Designing an antibody against a Lar family protein

The target is a restriction alleviation protein of the Lar family, or possibly one domain of it: MTTRRILLKPNDKIRPCPKCGQNTEFTIHSAQVAEDLCEVWAECKCGHEPDSGDRFEDVFGGVDDGNVQVALSCWNDAFASA

The site spans a strand near the target's N-terminus, the loops beyond it and a neighbouring helical surface. The binder is an antibody Fv, which starts as: VH: QVQLVQSGAEVKKPGASVKVSCKASGYDFTNYYAHWVRQAPGQGLEWMGETYFGKDATTYNEKFKGKATMTRDTSTSTAYMELSSLRSEDTAVYYCTIEHELYIDKQYWGQGTLVTVSS VL: DIVMTQTPLSLSVTPGQPASISCRSSQSLVNDNGDQYLEWYLQKPGQSPKLLIYKASDRFSGVPDRFSGSGSGTDFTLKISRVEAEDVGVYYCFQILQDPLTFGQGTKLEIK

A model of the two together, with the target as the first chain:
Amino acid sequence: MTTRRILLKPNDKIRPCPKCGQNTEFTIHSAQVAEDLCEVWAECKCGHEPDSGDRFEDVFGGVDDGNVQVALSCWNDAFASA
Amino acid sequence: QVQLVQSGAEVKKPGASVKVSCKASGYDFTNYYAHWVRQAPGQGLEWMGETYFGKDATTYNEKFKGKATMTRDTSTSTAYMELSSLRSEDTAVYYCTIEHELYIDKQYWGQGTLVTVSS
Amino acid sequence: DIVMTQTPLSLSVTPGQPASISCRSSQSLVNDNGDQYLEWYLQKPGQSPKLLIYKASDRFSGVPDRFSGSGSGTDFTLKISRVEAEDVGVYYCFQILQDPLTFGQGTKLEIK
């Protein structure tokens, strides 16, 4: 499991956490879930995170800038209807 | 590591123009803003305007419209600011700062460029 | 335009003593999420400005914990719990809520 703390400016681009309402502090996780498959996702400072089906799946994983961007996009998609 | 290098100091006569450059190295800045900040001798900081690298979109502080023209070249990761019709009150240090549109920890400052306007 | 007013404009402090700088905005800097669109910068002599505090109270990476920001809405404070010689310079508050982005006048901190 690899993690990266991500701090954001005040913004209207990242969906507020449905549990605590904040949208500026996240931990990005990368965890291997199968041979040649990783899940990459954003966890709110409060601990809330998308379900496994709403996470980015990547062969290599990691928390580089590209994967951070996709993880935040998946966060937005997971909570868009809330 | 990201470094911003601004063009060197300039001495100009009233009525001339100057173009200050701000080059960022080794990075993709398509989701970044370049800001220009002015500091006259012994004075505070003034925000002059911003240019978005990903799309040629520039917002000027109204105070500097007609004086400053801000552009960027995405292929060289370079922001430019041209000052026209220079007067002695345009003497200042001009800073560029480049920051990501969203990530707080991706903010970088150039070293400043002194522009001196004198007869 | 949002006007940012700092007080004091100049401050002389004995090393090891606290310092406090106030910044007032002409309109609220809070968004719907409760975030404050207020930053603090330090410009040390001969250097470019450096970010110290964002969101009114969050320290930027590498900033010592003797620096703290507080306040809400229109009234903001930067505090240094124990001033050190390296803290000399000019402190600016800066609003990023709306264009044109605006700085306060600056507060010059000197060692007494």
């Amino acid at each position: 499991m690899t993690t990266r703390r991500i701090l954001l400016k005040p913004n209207d681009k990242i969906r507020p956490c449905p549990k605590c309402g904040q949208n500026t502090e996240f931990t990005i996780h990368s965890a291997q879930v199968a041979e040649d498959l990783c899940e990459v996702w954003a966890e709110c400072k409060c601990g809330h995170e998308p379900d496994s089906g709403d996470r980015f799946e990547d062969v290599f994983g990691g928390v580089d800038d590209g994967n951070v961007q996709v993880a935040l996009s998946c966060w937005n998609d997971a909570f868009a209807s809330a | 590591q990201v470094q911003l290098v601004q063009s060197g100091a300039e001495v100009k006569k009233p009525g001339a123009s100057v173009k200050v450059s701000c080059k960022a190295s080794g990075y993709d800045f398509t989701n970044y803003y370049a800001h220009w900040v002015r500091q006259a001798p012994g004075q505070g900081l003034e925000w002059m305007g911003e240019t978005y690298f990903g799309k040629d979109a520039t917002t000027y502080n109204e105070k500097f419209k007609g004086k400053a023209t801000m552009t960027r070249d995405t292929s060289t990761s370079t922001a430019y600011m041209e000052l026209s019709s220079l007067r002695s009150e345009d003497t200042a240090v001009y800073y560029c700062t480049i920051e990501h549109e969203l990530y707080i920890d991706k903010q970088y400052w150039g070293q400043g460029t002194l522009v001196t306007v004198s007869s | 335009d949002i006007v940012m007013t700092q007080t004091p404009l100049s401050l002389s402090v004995t090393p090891g003593q606290p310092a406090s700088i106030s910044c007032r905005s002409s309109q609220s800097l809070v968004n719907d999420n409760g975030d404050q669109y207020l930053e603090w910068y330090l410009q040390k002599p001969g250097q470019s400005p450096k970010l110290l505090i964002y969101k009114a109270s969050d320290r930027f990476s590498g900033v010592p914990d003797r620096f703290s920001g507080s306040g809400s809405g229109t009234d903001f404070t930067l505090k240094i719990s124990r001033v050190e010689a390296e803290d000399v310079g000019v402190y600016y508050c800066f609003q990023i809520l709306q264009d044109p982005l605006t700085f306060g006048q600056g507060t010059k901190l000197e060692i007494k």

Residues are numbered sequentially along each chain. The third heavy-chain CDR loop makes backbone hydrogen bonds to target Leu7 and Lys9, while light-chain residues gather around target Pro10. Every structure and outcome here is computed, and none is measured. Each step edits the best design so far, called the parent, and is compared with it.

1. What happens if we change heavy-chain Lys106 to His and light-chain Lys55 to Phe? The pair ranks far worse. In the parent, Lys106 forms a salt bridge with target Asp65, while Lys55 pairs with target Glu25 and hydrogen-bonds to target Thr24. Losing these partnerships is a plausible cause, although the variant cannot be placed reliably.

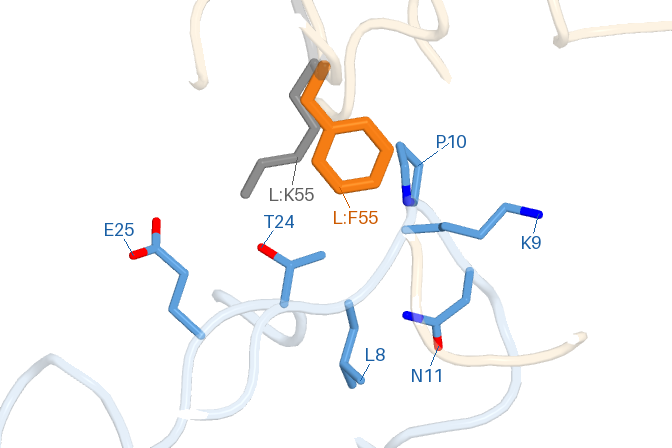
Light-chain Lys55 to Phe, laid onto the parent's pose, with the old side chain gray, the new orange and target residues including Thr24 and Glu25 blue. The close-ups each come from a single predicted structure, whose polar contacts are dashed; some don't hold up in repeat predictions, and the text doesn't count them.

2. How about heavy-chain Leu102 to Val with light-chain Tyr37 to Val? This comes out behind. Leu102 nestles against target Leu8, Asn11 and Ile14, and Tyr37 against target Pro10. Valine may be too short for these contacts, but the new binding geometry is uncertain.

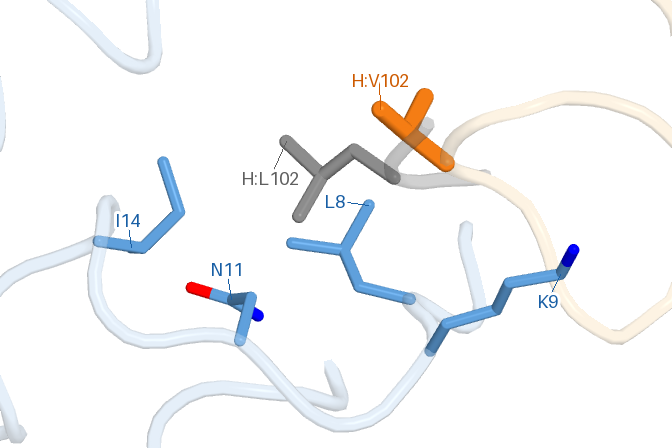
Heavy-chain Leu102 to Val beside target Leu8, Asn11 and Ile14.

3. What if heavy-chain Leu102 goes to Phe and heavy-chain Tyr103 to Phe? The combination is predicted to be damaging. It adds bulk at 102 and removes the hydroxyl from a ring lying against target Ile6, Leu8 and Val68. Without a dependable pose, neither edit can be singled out.

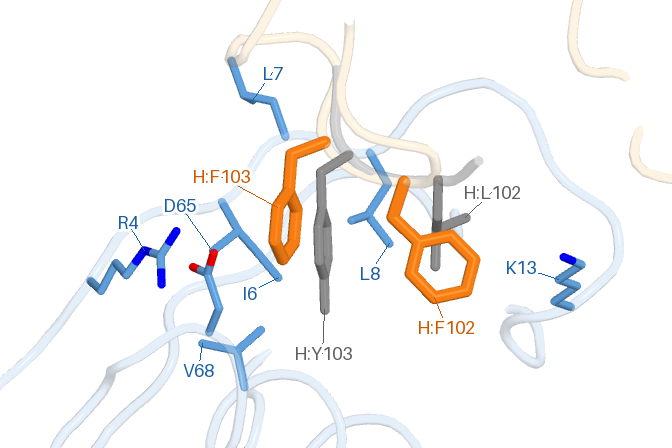
Heavy-chain Leu102 to Phe and Tyr103 to Phe near target Ile6, Leu8 and Val68.

4. How do heavy-chain Glu99 to Asp and light-chain Tyr37 to Leu fare? They rank better, and both enter the parent. The shorter acid keeps the salt bridge to target Lys9, and leucine still covers target Pro10. Light-chain Lys55 loses its bridge to target Glu25, so the contacts leave the gain unexplained.

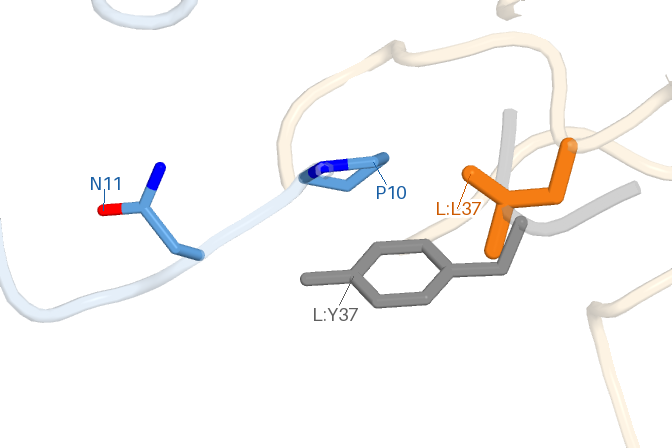
Light-chain Tyr37 to Leu beside target Pro10 and Asn11.

5. What does heavy-chain Tyr27 to Trp do? It ranks about level, and the parent stays. Tyrosine only grazes target Asp65 and tryptophan finds no lasting contact, suggesting a peripheral position.

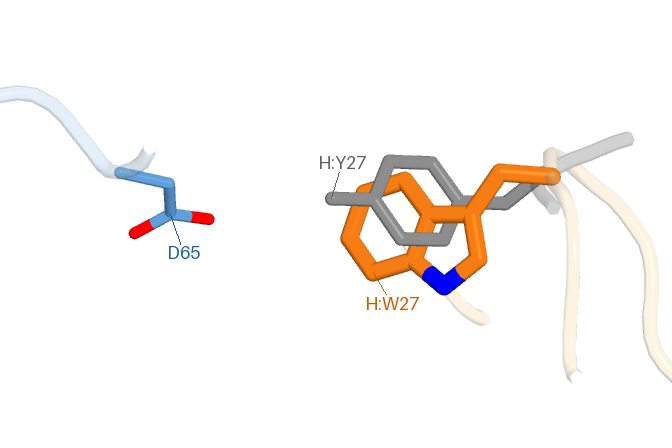
Heavy-chain Tyr27 to Trp near target Asp65.

6. What would you expect from heavy-chain Leu102 to Ser? It scores below the parent. The backbone hydrogen bond to target Lys9 survives, but packing against target Leu8, Asn11 and Ile14 disappears, and other contacts shift. A small polar side chain probably leaves this largely hydrophobic patch unfilled.

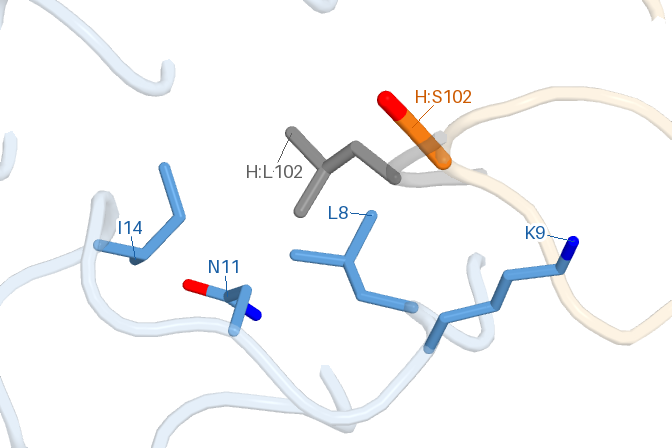
Heavy-chain Leu102 to Ser with target Leu8, Lys9, Asn11 and Ile14.

7. And heavy-chain Leu102 to Asp with light-chain Tyr54 to Phe? These come out far behind. Phenylalanine keeps tyrosine's contact with target Leu7, whereas aspartate loses leucine's packing and retains only the backbone bond. A charge beside hydrophobic residues is the likelier problem, though the edits are not separated.

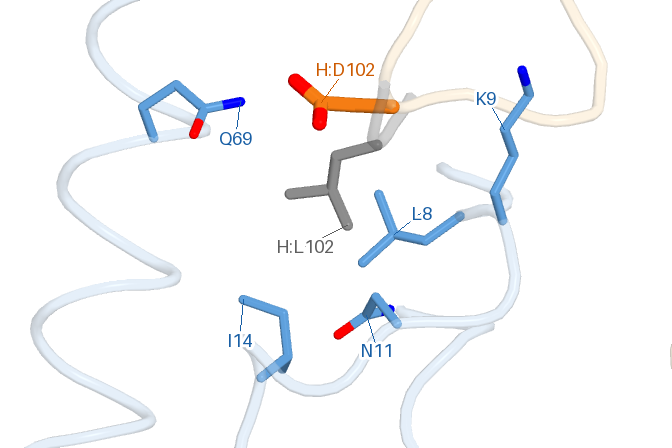
Heavy-chain Leu102 to Asp near target Leu8, Ile14 and Gln69.

8. Where do heavy-chain Leu102 to Ile and light-chain Phe60 to Pro land? They score far below the parent, with no trustworthy pose. Phe60 only brushes target Leu7, but proline could distort its loop, and isoleucine's branch near the backbone may fit poorly where leucine sits.

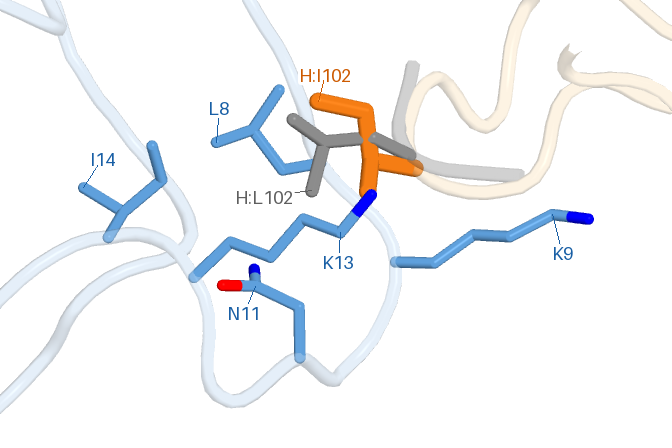
Heavy-chain Leu102 to Ile beside target Leu8, Asn11 and Ile14.

9. What follows from light-chain Lys55 to Asn and Asp58 to Ile? The variant ranks worse. Isoleucine removes a negative charge near target Glu25, but asparagine gives up lysine's packing and hydrogen bond with target Thr24. Heavy-chain Leu102 also loses target Asn11 and Ile14. These losses seem to outweigh any relief from repulsion.

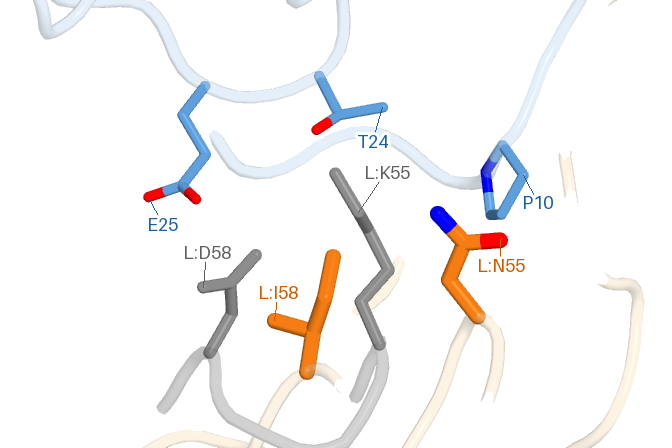
Light-chain Lys55 to Asn and Asp58 to Ile with target Pro10, Thr24 and Glu25.

10. How does heavy-chain Glu101 to Ser turn out? It is predicted to be severely damaging. Glutamate only skims target Lys9 and Lys13, and serine just the former, which hardly explains so large a drop. Longer-range attraction to the lysines, or an effect on loop shape, may matter.

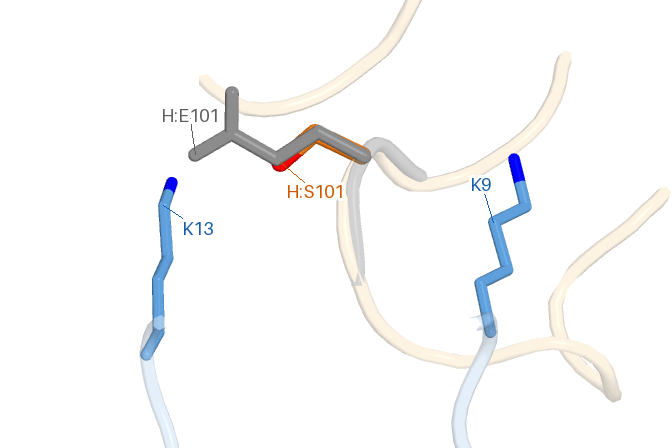
Heavy-chain Glu101 to Ser near target Lys9 and Lys13.

11. What about light-chain Asp58 to Asn? It is predicted to be tolerated, ranking about the same, and is not kept. The neutral amide removes the like charge near target Glu25 and rests against target Leu7. Added contacts need not mean a better prediction.

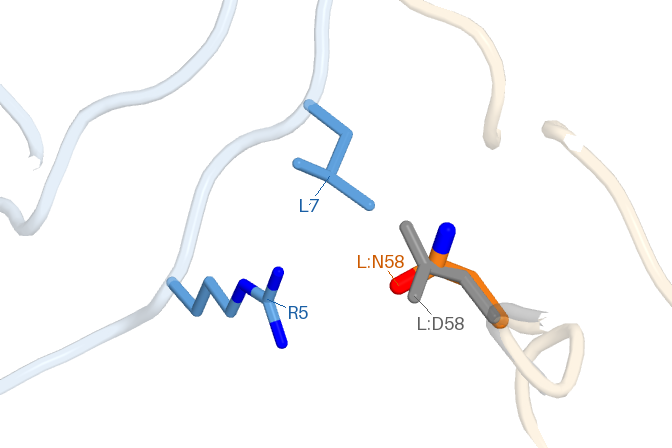
Light-chain Asp58 to Asn near target Arg5 and Leu7, with the parent laid onto the new pose.

12. What comes of heavy-chain Asp99 to Glu with light-chain Leu37 to Asp? The design comes out behind. Either acid at 99 pairs with target Lys9, but aspartate at 37 loses its hold on target Pro10. That nonpolar ring probably prefers a hydrophobic neighbour, though both edits may contribute.

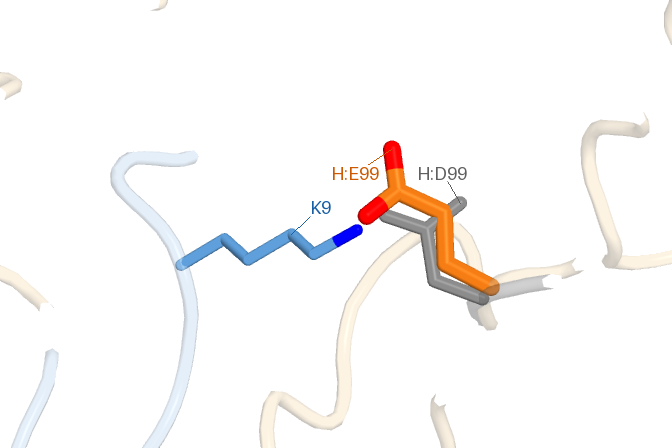
Heavy-chain Asp99 to Glu beside target Lys9.

13. How about light-chain Asn33 to Met and Leu37 to Tyr? This pair scores above the parent and is carried forward. Asparagine merely grazes target Asn11, whereas the longer, nonpolar methionine settles against target Pro16 and Asn23. Tyrosine covers target Pro10 as leucine does. The added packing is a plausible explanation, but neither edit is tested alone.

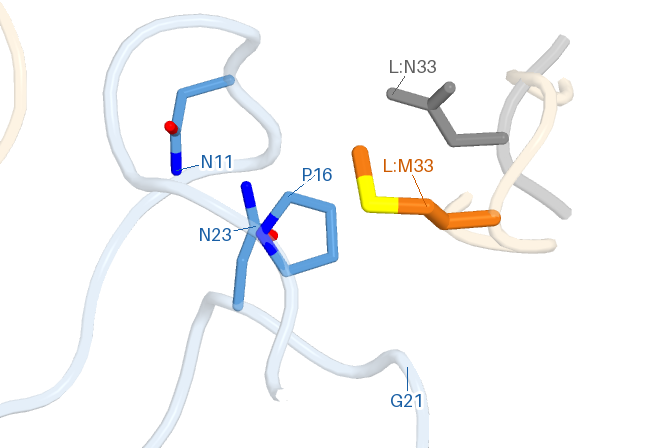
Light-chain Asn33 to Met with target Asn11, Pro16 and Asn23.

14. What results from heavy-chain Leu102 to Phe with light-chain Tyr37 to Gln? The design ranks far worse. Phenylalanine trades target Asn11 for Gln69 and Leu72, while heavy-chain Tyr103 loses its own contact with that leucine. Glutamine scarcely reaches target Pro10, and light-chain Met33 leaves target Pro16 and Asn23. The ring's new contacts apparently cannot compensate.

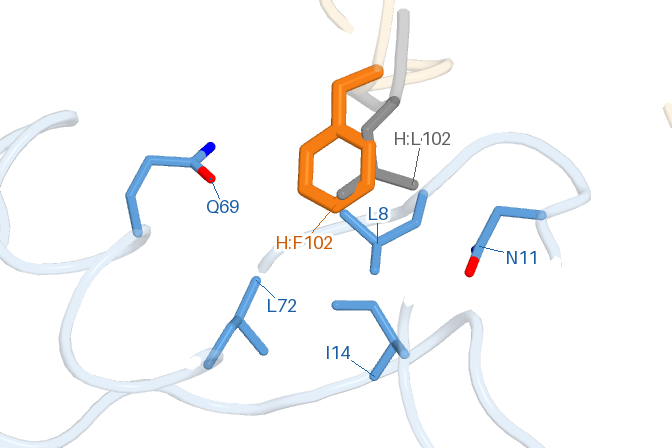
Heavy-chain Leu102 to Phe among target Leu8, Ile14, Gln69 and Leu72.

15. What is the effect of heavy-chain His100 to Glu? It is predicted to be damaging. The backbone hydrogen bond to target Lys9 remains, so the contacts offer no explanation.

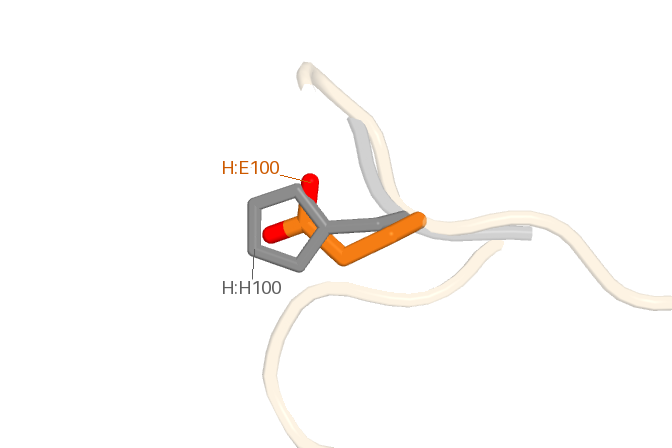
Heavy-chain His100 to Glu, with no target residue near enough to draw.

16. How do heavy-chain Leu102 to Ile and Asp105 to Arg fare? They come out far behind, and the complex cannot be modelled with confidence. Asp105 has no stable target contact, but reversing its charge could disturb the binding loop. Isoleucine may again fit poorly against target Leu8 and Ile14.

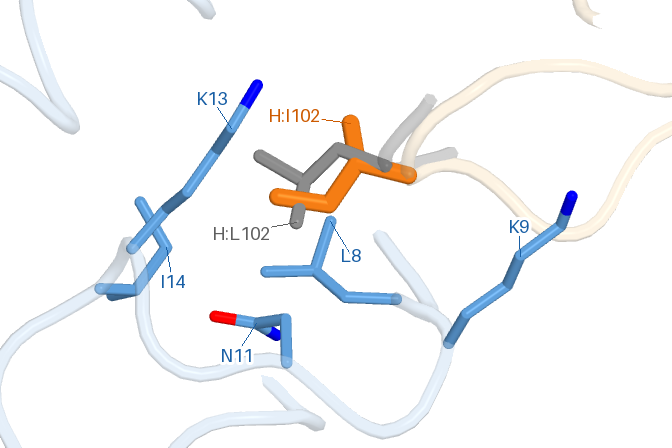
Heavy-chain Leu102 to Ile near target Leu8, Lys9 and Ile14.

17. What if heavy-chain Leu102 goes to Ala and heavy-chain Tyr103 to Gln? The result scores far below the parent. Alanine keeps only the backbone bond to target Lys9. Glutamine retains target Ile6 but loses Leu8, Val68 and Leu72. Together they probably strip away much of the interface's hydrophobic core.

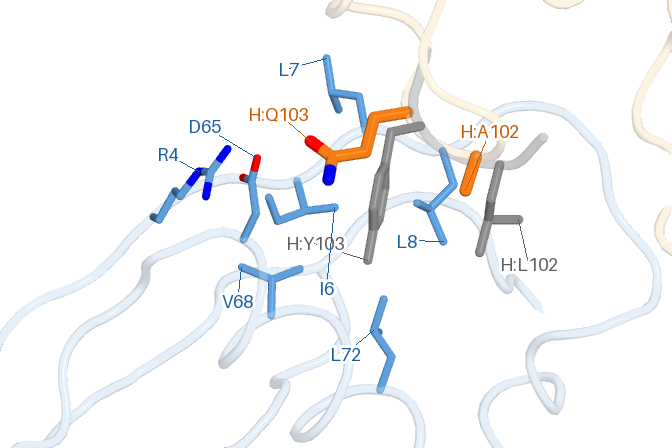
Heavy-chain Leu102 to Ala and Tyr103 to Gln with target Ile6, Leu8, Val68 and Leu72.

18. Where does light-chain Gln36 to Pro land? It comes out ahead in the prediction and is kept. Both residues only brush target Pro10, so contacts do not account for the gain. Proline may steady the loop carrying light-chain Met33 and Tyr37.

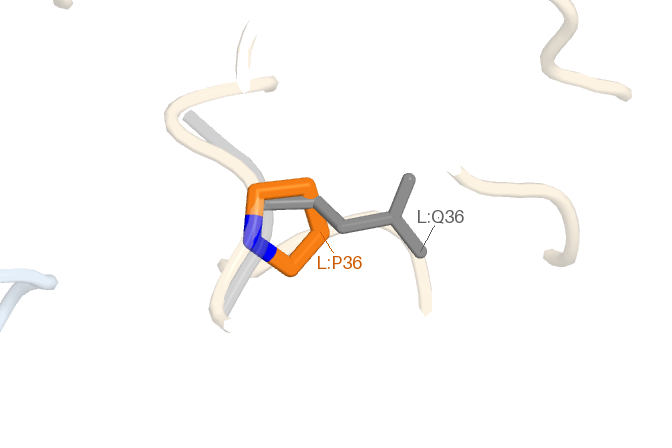
Light-chain Gln36 to Pro, with no target residue near enough to draw.

The best design overall carries heavy-chain Glu99 to Asp, light-chain Asn33 to Met and light-chain Gln36 to Pro. It ranks far better than the start and has a confidently predicted interface. Its sequence is: VH: QVQLVQSGAEVKKPGASVKVSCKASGYDFTNYYAHWVRQAPGQGLEWMGETYFGKDATTYNEKFKGKATMTRDTSTSTAYMELSSLRSEDTAVYYCTIDHELYIDKQYWGQGTLVTVSS VL: DIVMTQTPLSLSVTPGQPASISCRSSQSLVNDMGDPYLEWYLQKPGQSPKLLIYKASDRFSGVPDRFSGSGSGTDFTLKISRVEAEDVGVYYCFQILQDPLTFGQGTKLEIK

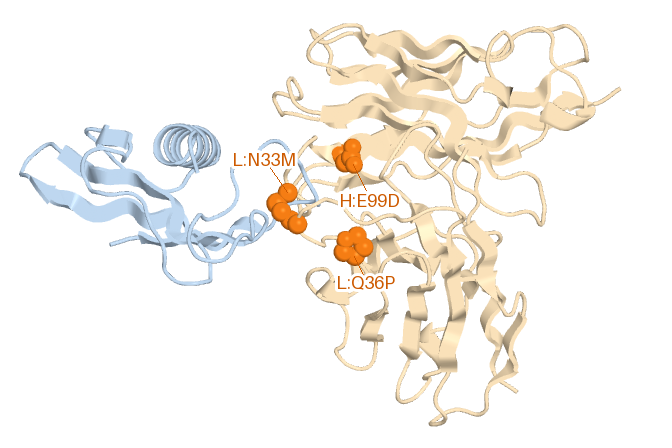
The final complex, with the target pale blue, the binder pale orange and side chains that differ from the start as orange spheres.

What, then, does this target want? The predictions favor a heavy-chain loop whose backbone pairs with target Leu7 and Lys9, with Leu102 against target Asn11 and Ile14 and Tyr103 over target Ile6, Leu8 and Val68. Around this core, they favor complementary charges: a heavy-chain acid at 99 for target Lys9, heavy-chain Lys106 for target Asp65 and light-chain Lys55 near target Thr24 and Glu25. On the light chain, the better designs place tyrosine or leucine at 37 against target Pro10, and the best combines Pro36 with a Met33 that reaches target Pro16 and Asn23.

The predictions argue against replacing heavy-chain Leu102: every design that does so falls behind, although only serine is tried alone. They also disfavor heavy-chain His100 to Glu and Glu101 to Ser, despite little side-chain contact at either position. From paired edits only, they caution against removing the two lysines, or putting aspartate or glutamine where a hydrophobic side chain covers target Pro10.